Editing a minibinder against a Streptomyces DUF3558 protein

The target was a DUF3558 domain-containing protein from an unclassified Streptomyces.

Target sequence: MLGGAVVVLGMGAGGWYLYAGDDGYRMDGAVCQEPGLPAVTRTVGDLRLDDGPEERPDSGTGQHTCTYSALTGTGDAVKDVSVVVRIRIRQEGAAQDSGGLMAPPESRRVPVDGVGEKAYTVSAFGNGYQGLVVLDRNAAVTVEVTGRTVQGSLDLSTARPAMIDDARGLLAALEG

Starting binder: SDEEKLIKAPWEVNNLVDELAKKGKLSIEQMVAGGKFLKKIMASQEGFEELQEAYKKYKALLEA

Modelled complex:
Amino acid sequence: MLGGAVVVLGMGAGGWYLYAGDDGYRMDGAVCQEPGLPAVTRTVGDLRLDDGPEERPDSGTGQHTCTYSALTGTGDAVKDVSVVVRIRIRQEGAAQDSGGLMAPPESRRVPVDGVGEKAYTVSAFGNGYQGLVVLDRNAAVTVEVTGRTVQGSLDLSTARPAMIDDARGLLAALEG
Amino acid sequence: SDEEKLIKAPWEVNNLVDELAKKGKLSIEQMVAGGKFLKKIMASQEGFEELQEAYKKYKALLEA
């Protein structure tokens, strides 16, 4: 009974102490895998890692960006697909949605269940761009896929479930 | 602000690319250069001086 009022008062503002003992995402080792993103790879073609991982020394914030490409087909049937993964892990506190998706700012965010605490997708440019944001504990994961041919943007709507599957795998790999 | 205009600029360039493609005027070289530029945009959330130079170069390539 003596601690009951303190516990009640802590619920409104006390979120910070509730996460301190179990906030476990960590960037260990190589964050940008090759082959990485197995579900996206099966959907868009073999991904090559172009760049990453990258540390940001200026703030203590752990951020890594992985850039991939798949160039498949020949002649006028060549497809060029680009994939960018951003992973931000805060030393303390819940992940924040920092924005910065390539899609127009008015694009509709479609909530996704079953990956992280919060997640949404964005489609733009006639399905030629698919963005995914996942927030879970201290980690924010962003996956962006875009593609085109010489005839214009690809329809990448089928990549959306693959992006979700691979984001789920990324979170599992980050679990400490 | 300049950051708001830059955020809007990438999808305007996609409209130009789509117009060239519909007219059969998008080369494979332009297509691949577009992919590289879009990866740079998607990877670079906060630094915009380097991004502005890359944007200007890519836009000039599309308009040449």

None of these binders was made or assayed, so all structures and binding effects are predictions.

Trial 1 applied A21W+S27D to the starting design, the first template. Binder A21, in helix 1, lay against target Q151, and S27, in the loop between the helices, grazed target V150. The variant ranked far lower. It could not be placed reliably on the target, and either the bulky indole or the new charge could have been responsible.

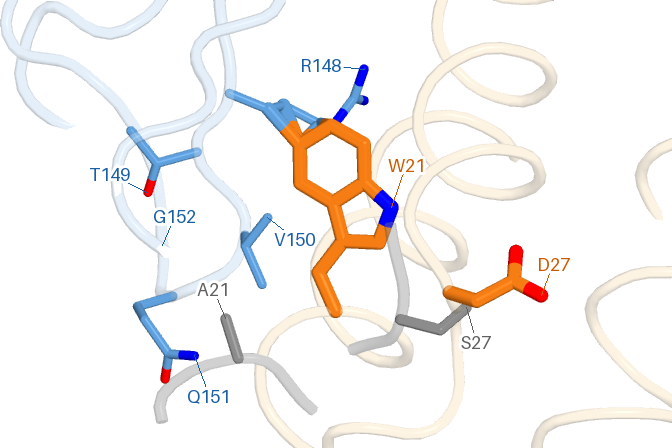
A21W+S27D near target R148 and V150 to G152, with old side chains in gray, new ones in orange and target residues in blue. These views use one predicted model apiece and draw its polar contacts as dashes; some don't hold up in repeat predictions, and the text doesn't count them.

Trial 2 was A21V+Q45G, changing that same alanine and a loop glutamine that rested on target R86. The predicted effect was negative. V21 reached target Q151 and G152, but G45 made no lasting contact, and the backbone hydrogen bond from binder G35 to target S82 disappeared. Losing the glutamine's packing was a plausible, though unisolated, cause.

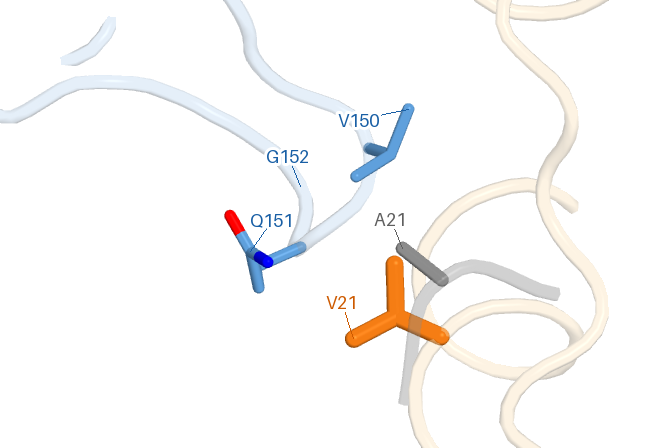
A21V beside target V150, Q151 and G152.

Trial 3, A21K+I28L, replaced the alanine on target Q151 and a helix 2 isoleucine that brushed target G75 and V150. It was computed to be unfavorable. With no trustworthy pose, the contacts offered no explanation.

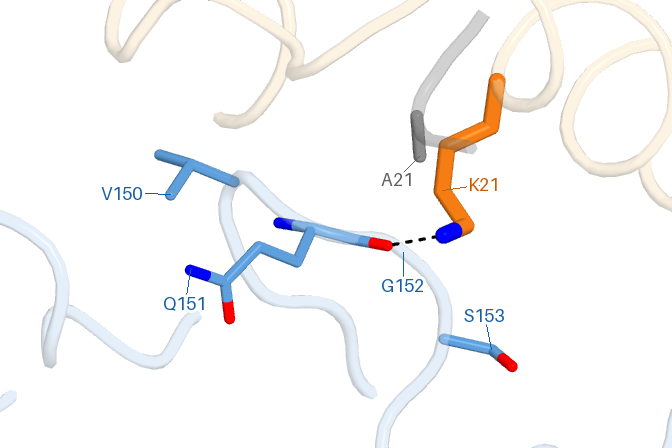
A21K beside target V150 through S153.

Trial 4 introduced A21F+A43W. Besides the alanine on target Q151, this changed A43 in helix 2, whose backbone hydrogen-bonded to target R86. The variant was expected to be a much weaker binder. Its binding mode was uncertain, and one or both aromatic rings may have lacked room.

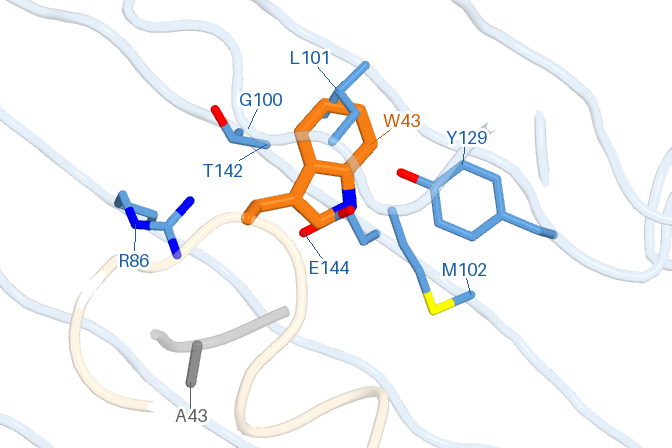
A43W, superposed on the template's pose, near target R86, M102, Y129 and E144.

In trial 5, S27L replaced the loop serine at the fringe of target V150. The ranking was essentially unchanged. Leucine also only skimmed V150, while gains elsewhere, such as a hydrogen bond from binder D18 to target S153, came with losses at target S82 and T146. Position 27 was probably too peripheral for a hydrophobic side chain to help.

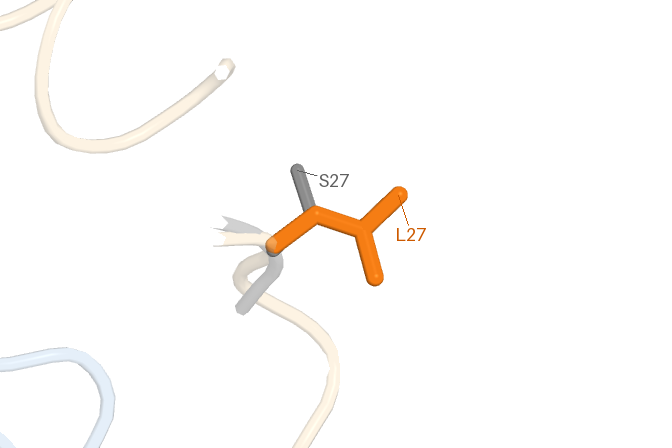
S27L, with no target residue close enough to show.

Trial 6 was A43L alone, at the alanine whose backbone bonded to target R86. The predicted effect was strongly negative, and no dependable pose emerged. A backbone bond needs no particular side chain, but it does need a close approach, which leucine may have blocked.

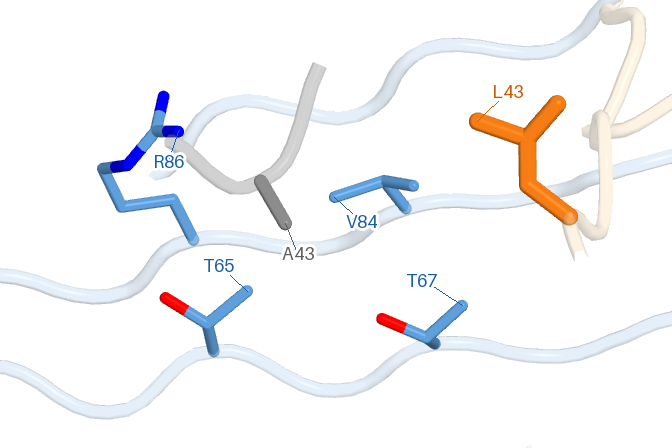
A43L, overlaid on the template's pose, with target T65, T67, V84 and R86.

Trial 7, M31N, changed a helix 2 methionine that spread across target V78, D80, R148, T149 and V150. It ranked lower. Asparagine kept V150 and hydrogen-bonded to R148 and the T149 backbone, but no longer reached V78 or D80, and binder A21 and L26 lost their contacts. The new polar bonds apparently could not replace the packing of a long nonpolar chain.

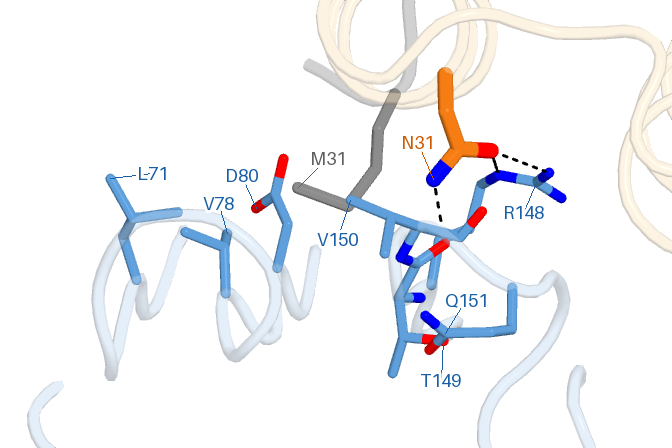
M31N among target V78, D80, R148, T149 and V150.

Trial 8 replaced the same broadly packed methionine with arginine, M31R. This was computed to be very unfavorable, and the binder had no well-defined placement. Length alone was not enough, perhaps because it brought a charge onto the target's valines and close to its R148.

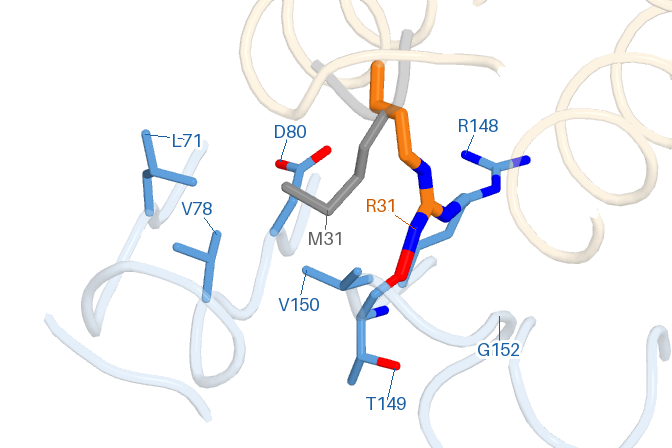
M31R with target V78, D80, R148 and V150.

Trial 9 made the single edit A21I at the alanine against target Q151. The predicted effect was neutral. Isoleucine packed on target G152 instead, while binder K25 formed a salt bridge with target D76 and binder L26 made a backbone hydrogen bond with target V150. These contacts brought no net benefit, but the tolerance of a branched side chain made Q45G the likelier liability in trial 2.

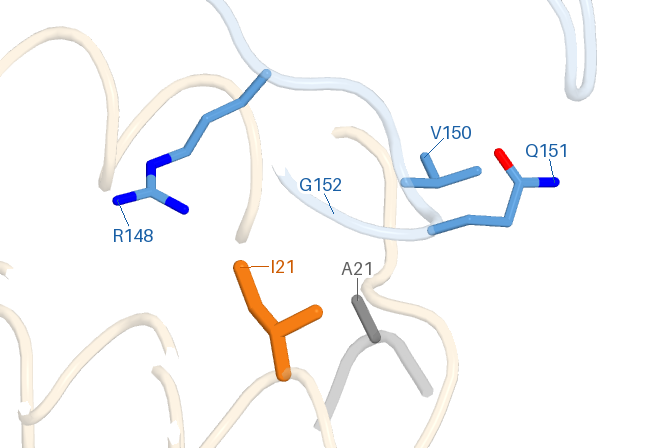
A21I near target R148, V150, Q151 and G152.

Trial 10 was G35E, at the helix 2 glycine whose backbone bonded to target S82. It ranked about level with the template. Glutamate hydrogen-bonded to S82, formed a salt bridge with target R148 and packed on D80, T146 and G147. Binder M31 lost D80 and L38 lost T146, however, so the newcomer seemed to trade its neighbors' contacts for its own.

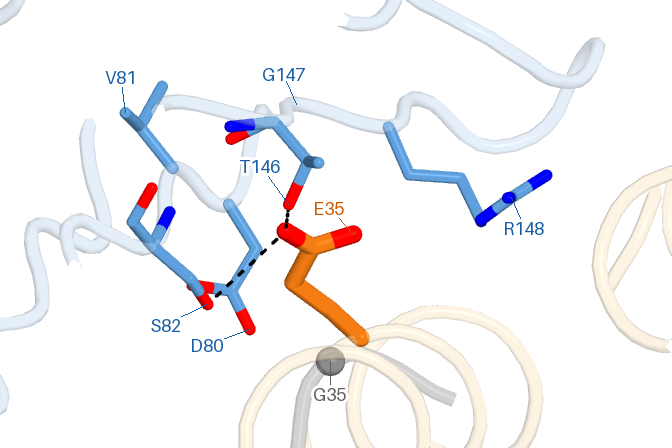
G35E with target D80, S82, T146, G147 and R148.

Trial 11 combined D18N+Q30E. Binder D18, in helix 1, only just reached target G152, and Q30, in helix 2, had no persistent target contact. The variant ranked far higher and became the template, carrying both edits forward. N18 hydrogen-bonded to target R148, while E30 stayed off the target. Binder I28 gained packing on target V78, though A21 and L26 lost theirs and N14 left target F125. The amide's new bond was the most visible explanation, but neither edit was tried alone.

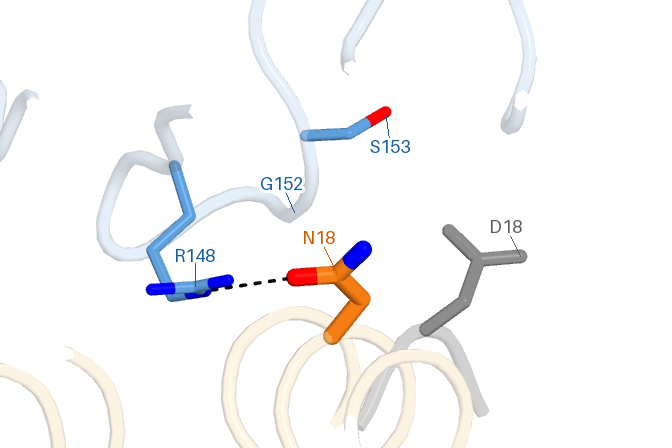
D18N beside target R148, G152 and S153.

Trial 12, M42L, altered a helix 2 methionine nestled among target V84, M102, E144 and T146, with its backbone bonded to R86. The result was expected to be a far weaker binder. Leucine kept V84, M102 and the backbone bond but lost E144 and T146, suggesting that the shorter, branched chain could not fill the site.

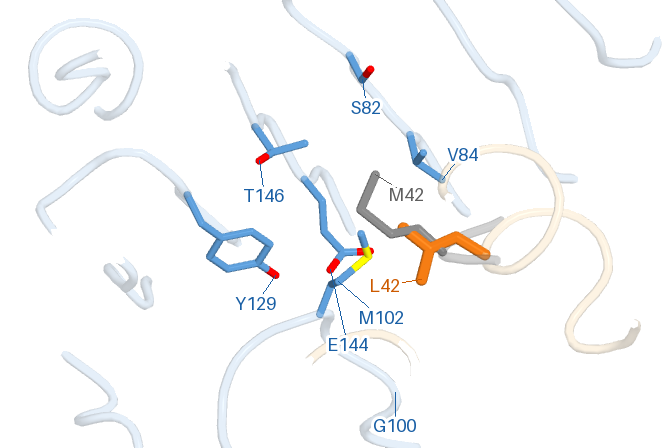
M42L among target V84, M102, E144 and T146.

Trial 13 was G35I+A43S. In this template binder G35 lightly touched target D80, S82 and R148, and A43 lightly touched T65, T67, V84 and R86. The predicted effect was large and negative, with no credible pose. Since glutamate had fitted at 35 in the starting design, size alone was an unlikely explanation. Isoleucine's branching or serine's polarity could have been responsible.

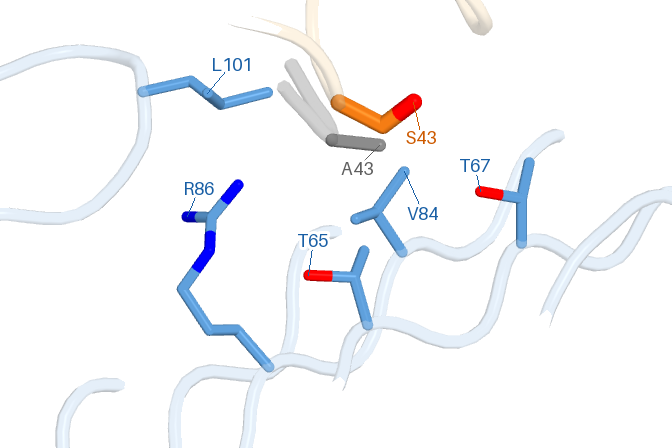
A43S near target T65, T67, V84 and R86.

Trial 14 paired N14L+A43T. Binder N14, in helix 1, packed on target M102 and hydrogen-bonded to R148, while A43 made the same light contacts. The pair ranked much lower. L14 packed on target M102, F125 and Y129, and T43 on target T65, but both N14's and N18's bonds to R148 were gone, as was binder Q45's packing on target R86. Leaving the arginine without its amide partners may have been costly, although the threonine could have contributed.

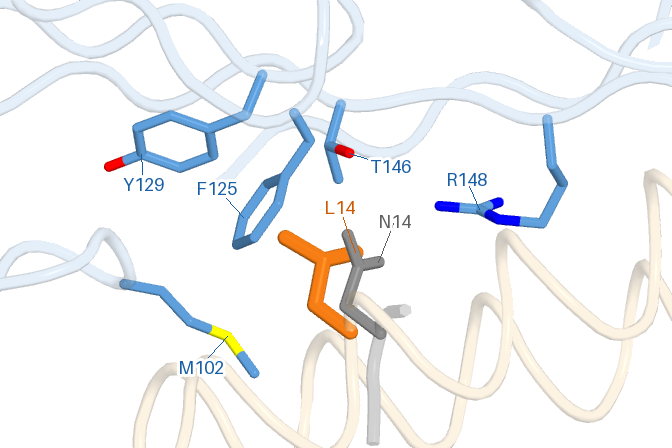
N14L with target M102, F125, Y129 and R148.

Trial 15 made N15D+K39F. Binder N15 grazed target F125, whereas K39, in helix 2, formed a salt bridge with target D50, hydrogen-bonded to the Y68 backbone and lay across T67 and S82. The change was computed to be highly unfavorable and gave no reliable pose. Phenylalanine can make neither of lysine's polar interactions, a likely cost that could not be separated from the effect of N15D.

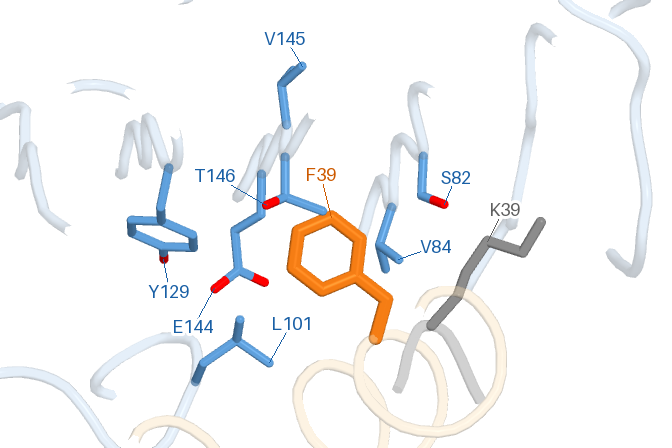
K39F near target S82, V84, Y129 and T146.

Trial 16, M42F, returned to the methionine among target V84, M102, E144 and T146. The predicted effect was negative, though less so than for leucine. The ring kept M102, T146 and the backbone bond to R86 but lost V84 and E144. Both replacements were hydrophobic, so methionine's advantage probably lay in its slender, flexible shape.

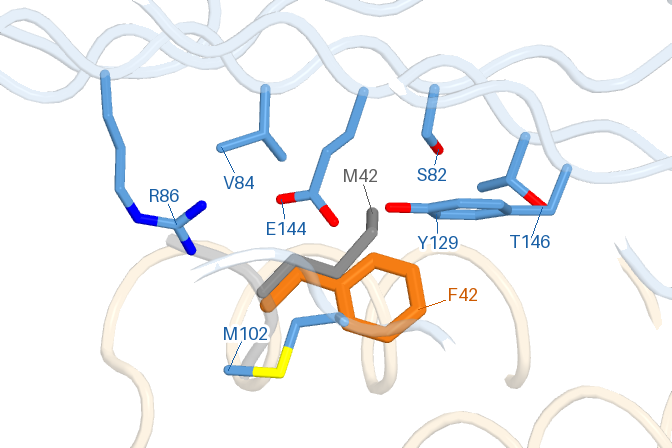
M42F among target V84, R86, M102, E144 and T146.

Trial 17 was P10L, at a helix 1 proline resting on target M102. It was computed to be strongly favorable and was kept. Leucine still packed on M102, now joined by binder L6 and I7, and binder W11 gained target Y129. Proline lacks the backbone NH used in helical hydrogen bonding, so its removal may have let the helix settle more of its nonpolar face on the target.

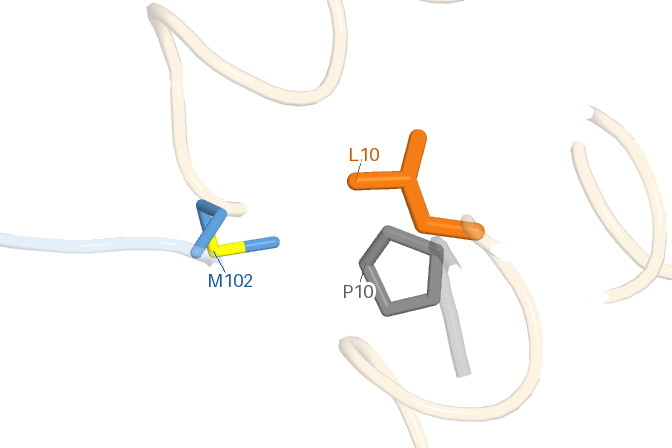
P10L against target M102.

The best design overall was thus P10L+D18N+Q30E, which ranked far above the start and had a confidently predicted interface.

Final binder: SDEEKLIKALWEVNNLVNELAKKGKLSIEEMVAGGKFLKKIMASQEGFEELQEAYKKYKALLEA

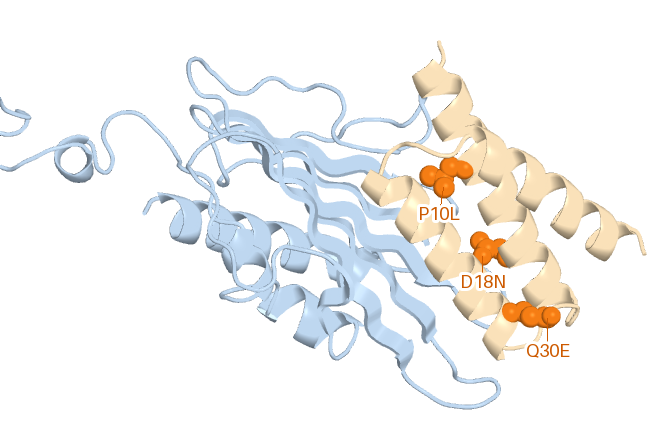
The final complex, with the target in pale blue, the binder in pale orange and the side chains that differ from the start as orange spheres.

Taken together, the predictions favored a nonpolar helix 1 face around target M102, made of binder L6, I7 and leucine rather than proline at 10, with W11 reaching target P104, F125 and Y129. They also favored amides at binder 14 and 18 to hydrogen-bond with target R148, although that evidence came from paired edits.

On helix 2, the predictions preferred methionine at 31, against target R148 to V150, and at 42, among target V84, M102, E144 and T146. They supported keeping binder K39 for target D50 and Q45 for target R86, again from paired edits, and keeping alanine at 43, where every variant with a larger residue ranked far lower. The edits to avoid were polar or charged residues at 31, branched or aromatic ones at 42, and added bulk at 43. Extra contacts from binder 21 or 35, or a leucine at 27, were tolerated in single edits but brought no predicted gain.